Mutating a minibinder against a Streptomyces TetR family regulator

The target was a transcriptional regulator of the TetR family from Streptomyces. The site addressed by the binder, a helical protein of 76 residues, lay toward the target's N-terminus, on a few helices and their adjoining loops. All structures and effects on binding described here were computed, and none was measured.

Target sequence: MAYVSAEARREQLIEAAVRVIAREGADGATTRKIADEAKAPLASLHYCFQNKENLLLAVFAQLSEEMPVAADLPEGEGASLGDVLELCLTGAMRWSVENPVRARAMIEVTLWAERYDPELSVGFYATFLRSSEAVLRQVDVSLPDEELQSVLRVTMCLVDGLSLQLFSDGDKERTLRDTATACAMLKAFLKEGARETA

Starting binder sequence: MKLTLEEIKALALAKAKAAKAIDDEESADQTIADLFFSLLDYGVNPYDYLLDIVEIFAEEGVDVKDFFGEDYEKAQ

Folding the sequences together gives this model.
Amino acid sequence: MAYVSAEARREQLIEAAVRVIAREGADGATTRKIADEAKAPLASLHYCFQNKENLLLAVFAQLSEEMPVAADLPEGEGASLGDVLELCLTGAMRWSVENPVRARAMIEVTLWAERYDPELSVGFYATFLRSSEAVLRQVDVSLPDEELQSVLRVTMCLVDGLSLQLFSDGDKERTLRDTATACAMLKAFLKEGARETA
Amino acid sequence: MKLTLEEIKALALAKAKAAKAIDDEESADQTIADLFFSLLDYGVNPYDYLLDIVEIFAEEGVDVKDFFGEDYEKAQ
């Protein structure tokens, strides 16, 4: 503890927690298992986070920040709403395929967060919706607010569902093919909507 | 306001008895951590009393050496 910065120790413990949560689930990831995974004294875990719940909240916050959002995408003149959503969905699924441990831990800790304090889960989705909607409005202003929000929620559902199936069998190639199918479905829906409002 | 050594030992003893009564390992570990934060709230560095704390817990049947890890070994 004395020879490692508090920030470095905190990061070490979060990274260890991610690995243990992915293997054991959030409930099974005891502070002793996390400290052992980090090769750190249990006292240092409690010094950094005070309790298990604060550690899990820190994991939730960090993984939430790592997820790609619409604001992280390159600007493209003439891009349609469908093109931007395709980049978002493909980006999220590529991240999940490339980071399966983190992707699994994210779902595990999100389910824990919902049980621990439902406002955390609601707050995460609400923040994602606001950030994404603001960016998407710069691309397309014709879709009514309720429909845009619904499409964004469905896009998030697709990420979650594809991820759960990825966790089931680890089939990365099928996951990316199904991502392309999901993108095609979204674009077809938006193209029909755009004709109706034009 | 500072605690006397006797008050520190009394607090540690109370926490040791509470930890002994807890079947759940995670909750028992949290009770040890709570002692640390209580002492810090009184301006007491728990590490100045590490050997006393370990001894008090051991006398109540609670082994806390693993909680402290190498810090306990260095204090020996």

The starting design served as the first lead. Its second helix lay across the target from T30, T31 and R32 to H46, Q50 and N51, while a later loop met target L42 and A43. Each variant was made from the current lead and compared with it.

The first variant was E25D/Q30A. Binder E25 had formed a salt bridge with target R32, while binder Q30 had hydrogen-bonded to the backbone of target Q50 and rested against N51. Predicted affinity fell sharply, and the binder could no longer be placed reliably. Aspartate has less reach than glutamate and alanine cannot make a side-chain hydrogen bond, so either mutation could have been responsible.

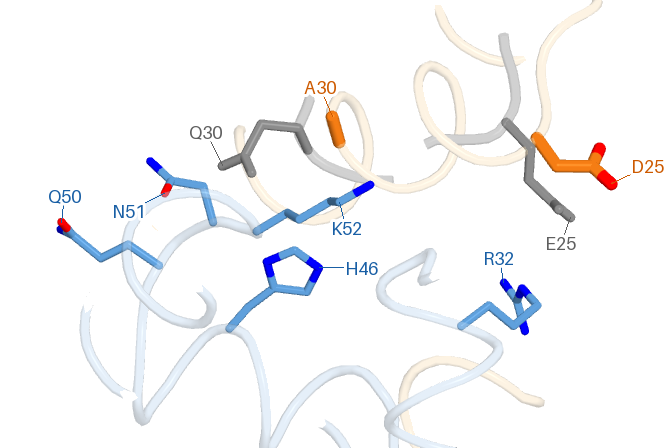
E25D and Q30A near target R32, Q50 and N51, with old side chains in gray, new ones in orange and target residues in blue. These views use one predicted model apiece and draw its polar contacts as dashes; the text counts only contacts that most of the models share.

Y47L/F67R changed binder Y47, which grazed target A43, and binder F67, which lay against target L42, A43 and H46 and shared a backbone hydrogen bond with A43. The predicted effect was strongly negative, with no dependable binding arrangement. Putting a charge against a largely nonpolar patch was a plausible cause, though Y47L may have contributed.

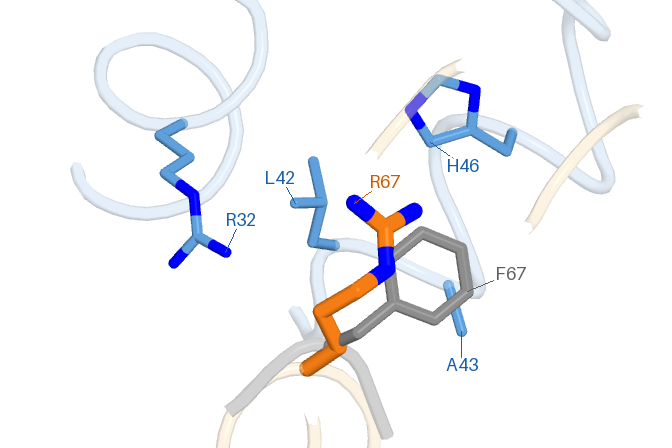
F67R, overlaid on the earlier pose, with target R32, L42, A43 and H46.

E25Q/A33F/F67M replaced binder E25, which paired with target R32, the small A33 that touched target H46, and the loop residue F67 on target L42, A43 and H46. Predicted binding was greatly improved, and this variant became the current lead. Q25 still leaned on R32, without the salt bridge. F33 spread across target L42, A43 and H46, while M67 touched L42 and made backbone hydrogen bonds with both L42 and A43. The helix had apparently taken over the patch formerly covered by the loop's ring, although the gain could not be assigned to one mutation.

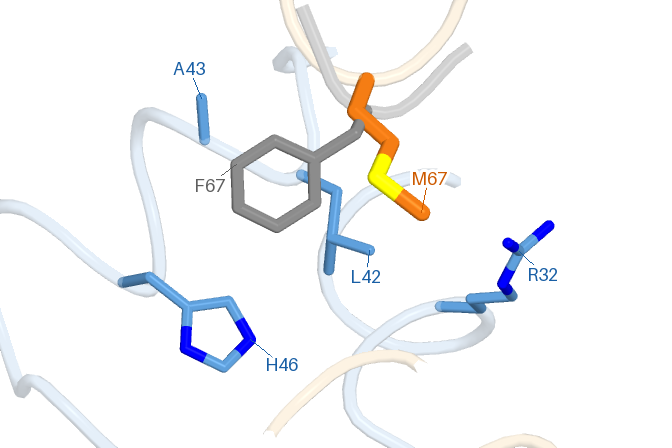
F67M beside target R32, L42, A43 and H46.

F33W enlarged the binder ring that covered target L42, A43 and H46. Predicted affinity dropped steeply, and no credible complex emerged. Tryptophan is also aromatic, so its larger double ring probably did not fit the available space.

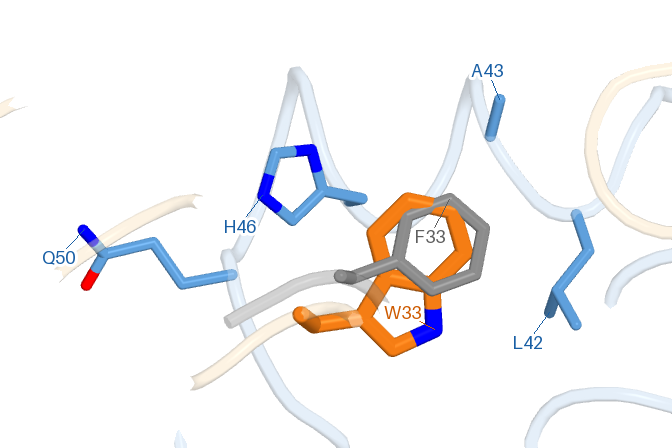
F33W with target L42, A43, H46 and Q50.

L40K placed a lysine on the binder's second helix, where leucine had made no lasting contact with the target. Predicted binding improved, and the mutation was carried forward. K40 made no lasting contact either, but binder F37 shifted from target Q50 to target Y47, binder D63 gained a salt bridge and a backbone hydrogen bond with target R32, and binder M67 lost its packing against target L42. Any benefit therefore seemed indirect.

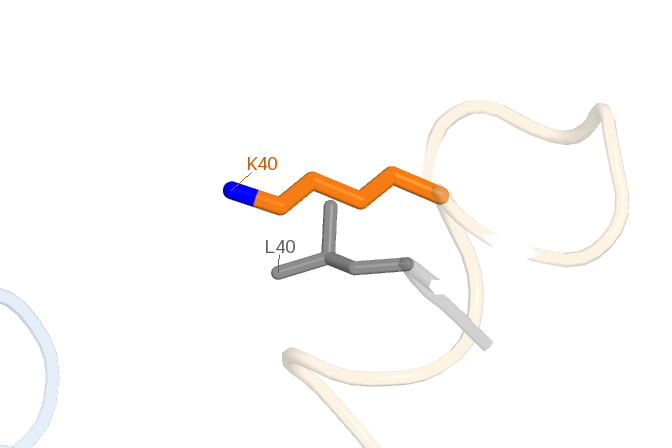
L40K, with no target residue near enough to be drawn.

F33Q substituted a flexible, polar side chain for the binder phenylalanine lying across target L42, A43 and H46. The predicted effect was strongly negative, and the binder's position was left in doubt. Glutamine has reasonable length but no broad nonpolar face, which was probably what this patch required.

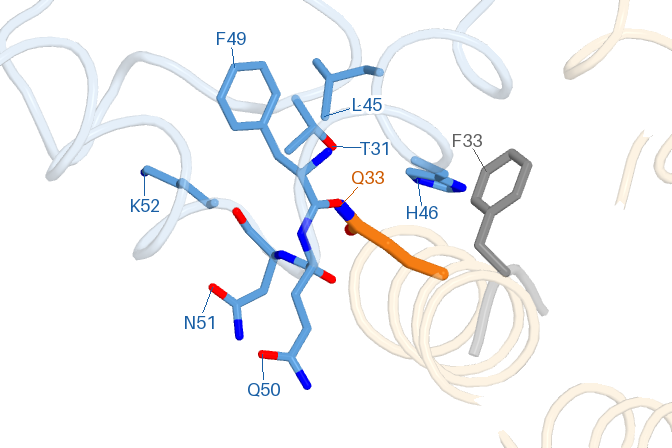
F33Q with nearby target residues including L45, H46, F49 and Q50.

K65R exchanged one positive side chain for another at a binder loop position that brushed target R32. Predicted binding was essentially unchanged, so the current lead stayed. R65 found no steady partner, binder M67 regained its packing on target L42, and binder D63 lost both bonds to R32, which suggested that those bonds were dispensable.

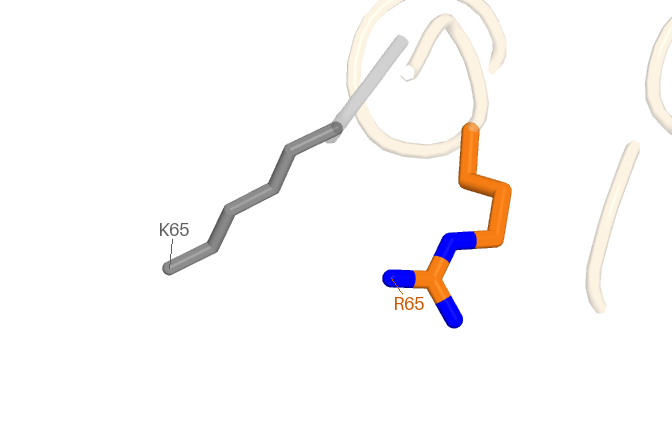
K65R, with the old binder overlaid on the new pose and no target residue close enough to show.

F37I/D66M/E70Q replaced binder F37, which lay against target H46 and Y47, along with D66, which skimmed target P41 and L42, and E70, which had no regular contact. Predicted affinity fell. I37 touched target Q50 instead, and neither M66 nor Q70 engaged the target steadily; binder M67 regained its packing on target L42 and binder D63 lost its salt bridge. A shorter, branched isoleucine probably could not cover the two target rings as phenylalanine had, but its effect was not isolated.

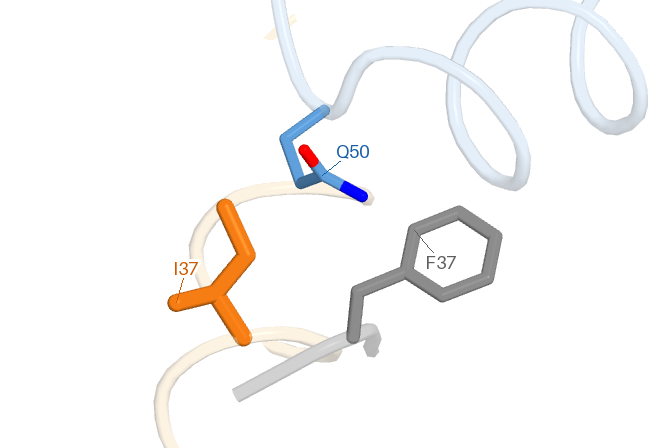
F37I and target Q50, with the old binder overlaid on the new pose.

E70Q alone removed a charge from the binder's fourth helix, at a position without a steady target partner. The predicted effect was about neutral, and the mutation was not kept. Q70 remained unengaged, while M67 and D63 shifted as they had with K65R. This pointed to F37I, D66M or both as the source of the preceding loss.

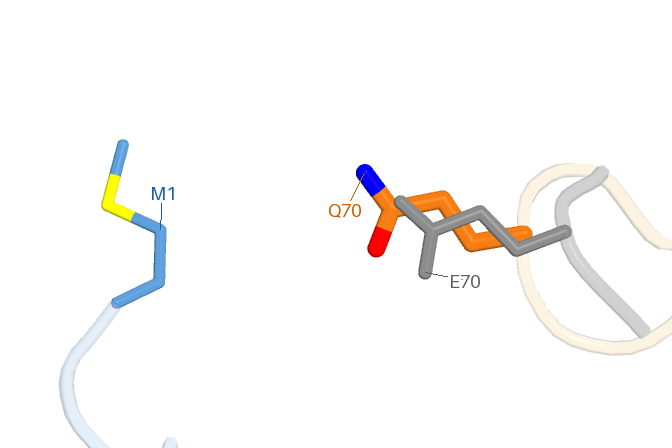
E70Q with target M1.

F33H/D34S/K74L changed the binder ring on target L42, A43 and H46, its neighbor D34, which lightly touched target Q50, and binder K74, which had no stable contact. Predicted binding was greatly reduced, and the binder's placement became uncertain. Histidine is smaller and more polar than phenylalanine and may have suited the patch poorly, though the other mutations could have shared the blame.

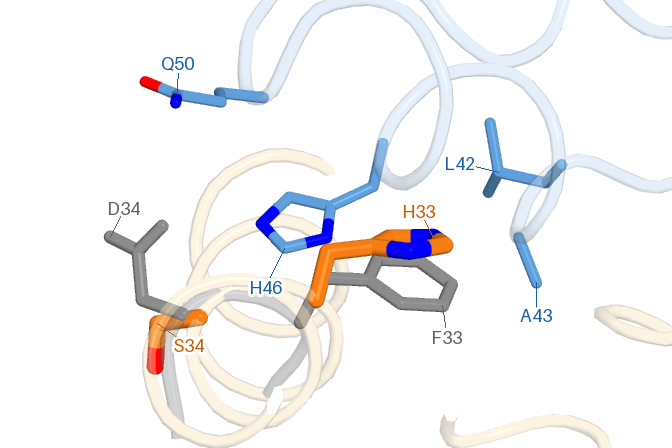
F33H and D34S near target L42, A43, H46 and Q50.

In D29E/F33L/F68V, the mutations fell on binder D29, which formed a salt bridge with target R32 and touched L42; binder F33, which covered target L42, A43 and H46; and binder F68, which rested on target A43. Predicted affinity fell a long way, leaving no trustworthy model of the complex. Leucine and valine are nonpolar but offer less surface than the rings they replaced, and the longer glutamate may have misaligned the salt bridge. Any of these could have mattered.

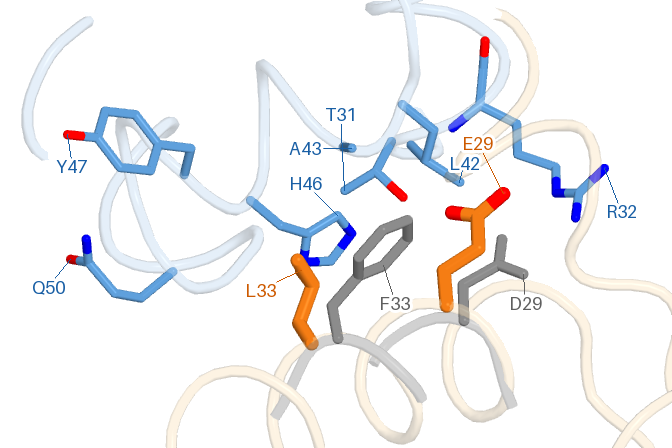
F33L and D29E, overlaid on the earlier pose, with target R32, L42, A43 and H46.

F33A/D66S returned the binder phenylalanine over target L42, A43 and H46 to alanine, and replaced the loop aspartate that skimmed target P41 and L42. Predicted binding was much reduced. The binder could still be placed, but A33 reached only H46, and S66 just brushed target R32. Binder F37 slid from target Y47 back to Q50, binder D63 lost its bonds to R32, and binder M67 again lay against L42. D66S was not tested alone, but the lost coverage of L42 and A43 was the likelier cause, since every variant that replaced F33 had fared badly.

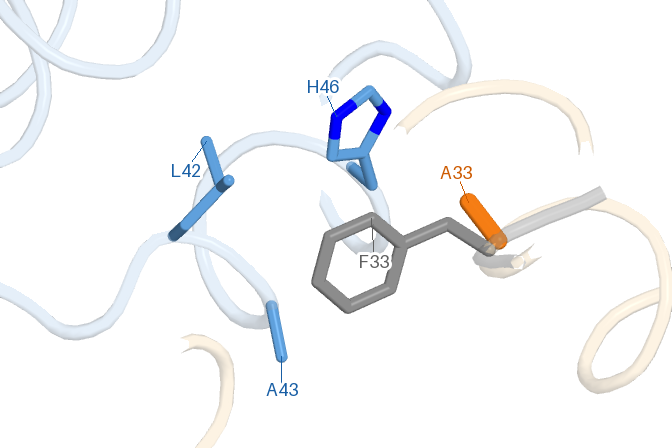
F33A with target L42, A43 and H46.

E26K reversed the charge of a binder glutamate that sat against target T30 and T31 and hydrogen-bonded to both the backbone and the side chain of T31. The predicted effect was large and negative, and no reliable arrangement was found. A carboxylate can accept hydrogen bonds from a backbone amide and a threonine hydroxyl together, whereas a charged lysine can only donate them. The nearby target R32 and K52 may also have repelled the new charge.

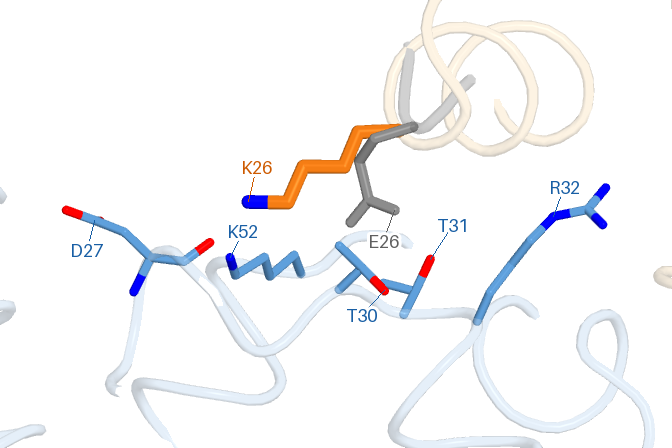
E26K, overlaid on the earlier pose, with target T30, T31, R32 and K52.

E26Q/K65D/D66V turned that same glutamate on target T30 and T31 into an amide, and changed two binder loop residues, K65 at the edge of target R32 and D66 beside target P41 and L42. Predicted affinity dropped sharply, and the binding geometry was unresolved. Glutamine keeps the length of glutamate but loses its charge and one accepting oxygen, which may have weakened the hold on T31. The two loop mutations could not be ruled out.

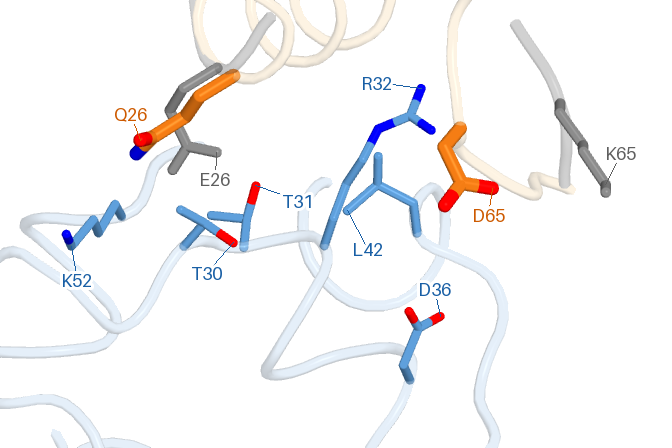
E26Q and K65D, overlaid on the earlier pose, with target T30, T31, R32, D36, L42 and K52.

L35G/N45D changed a leucine in the binder's second helix and an asparagine in the following loop, neither of which had a steady target partner. Predicted affinity rose, and the variant became the current lead. G35 and D45 also stayed out of regular contact. Binder M67 regained its packing on target L42 and binder D63 released target R32, but the same shifts had appeared in neutral variants, so the contacts did not explain the gain. Neither mutation could be credited separately.

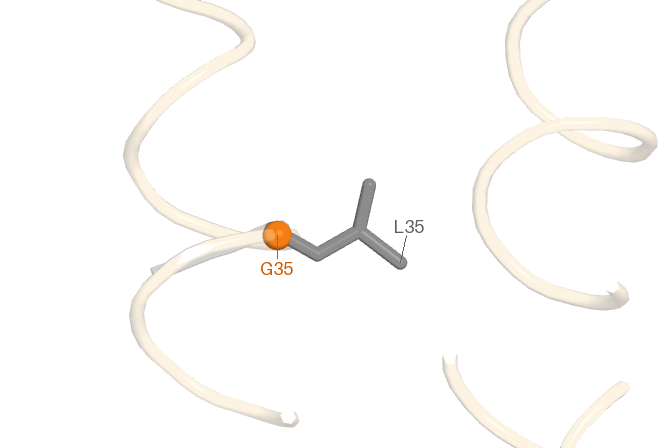
L35G, with no target residue within drawing distance.

E26D/D34A shortened the binder acid bonded to target T31 and removed the aspartate that lightly touched target Q50. Predicted binding was reduced. D26 kept both hydrogen bonds to T31 and its contact with T30, and added a salt bridge with target K52, but it no longer packed against T31. A34 had no lasting partner, and binder Q30 lost its hydrogen bond to the backbone of target Q50. Keeping the carboxylate may have been why this loss was milder than the earlier ones at position 26; the shorter reach, D34A or both could have caused it.

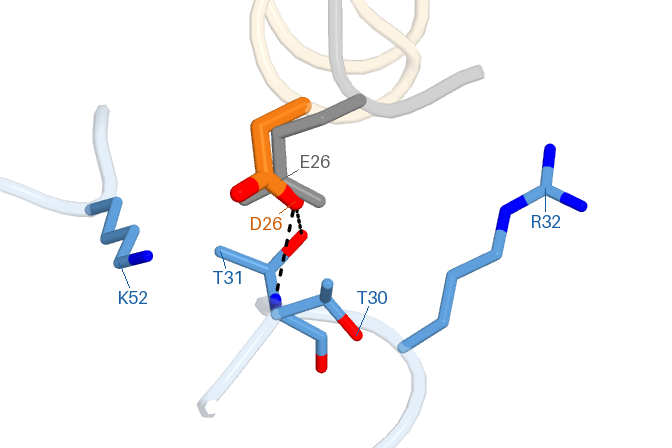
E26D with target T30, T31, R32 and K52.

E26I/F37L/Y47F replaced the binder glutamate on target T30 and T31, the binder phenylalanine on target H46 and Y47, and the binder's own Y47, which grazed target A43. The predicted effect was strongly negative, with no convincing placement of the binder. An isoleucine side chain cannot hydrogen-bond to T31, which seemed the most likely cause, although losing the ring at 37 or the hydroxyl at 47 may have added to it.

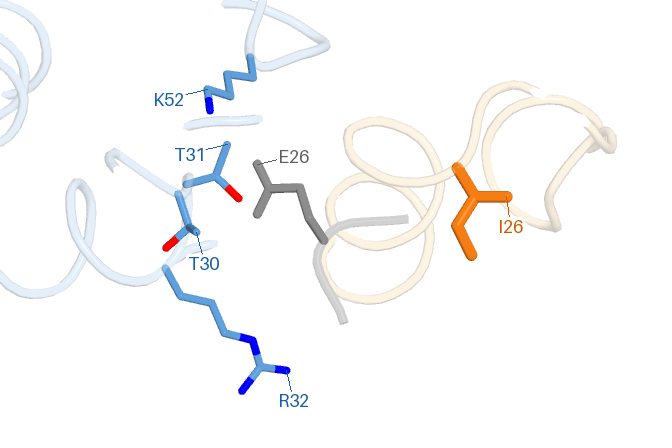
E26I, overlaid on the earlier pose, with target T30, T31, R32 and K52.

The best design overall was the lead obtained with L35G/N45D. It carried E25Q/A33F/L35G/L40K/N45D/F67M relative to the start, its predicted binding was greatly improved, and its interface was modelled with confidence.

Final binder sequence: MKLTLEEIKALALAKAKAAKAIDDQESADQTIFDGFFSLKDYGVDPYDYLLDIVEIFAEEGVDVKDMFGEDYEKAQ

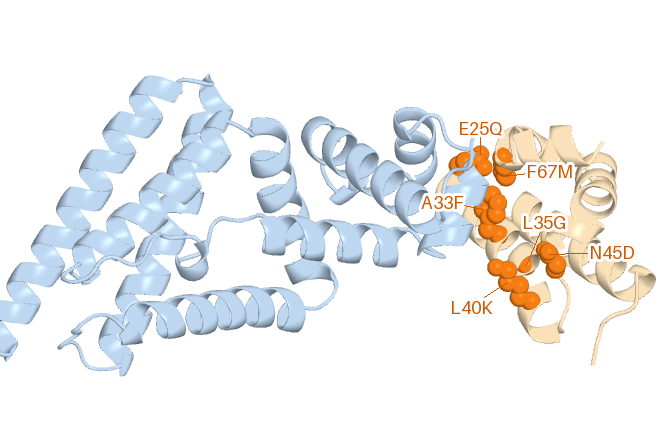
The whole final complex, with the target in pale blue, the binder in pale orange and the side chains that differ from the start as orange spheres.

Taken together, the predictions favored a binder whose second helix offered this target both a polar anchor and an aromatic surface. The anchor was glutamate at binder position 26, hydrogen-bonded to the backbone and side chain of target T31. A variant with aspartate there lost ground, and those with lysine, glutamine or isoleucine lost much more. The aromatic surface centered on phenylalanine at 33, over target L42, A43 and H46, where variants with larger, smaller or more polar side chains all did far worse. Phenylalanine at 37 extended that surface onto target H46 and Y47, though it was only ever changed alongside other mutations.

Around these positions, the favored design had binder D29 in a salt bridge with target R32, binder Q25 resting on the same arginine, and binder Q30 bonded to the backbone of target Q50. In the binder loop, nonpolar M67 and F68 met target L42 and A43, with the backbone of M67 bonded to both. The predictions argued against a positive charge at 26 and against replacing F33, and more tentatively against arginine at 67 or trimming the side chains at 30, 37 and 68. They also favored K40 and the pair G35 and D45, none of which contacted the target steadily, for reasons the contacts did not reveal.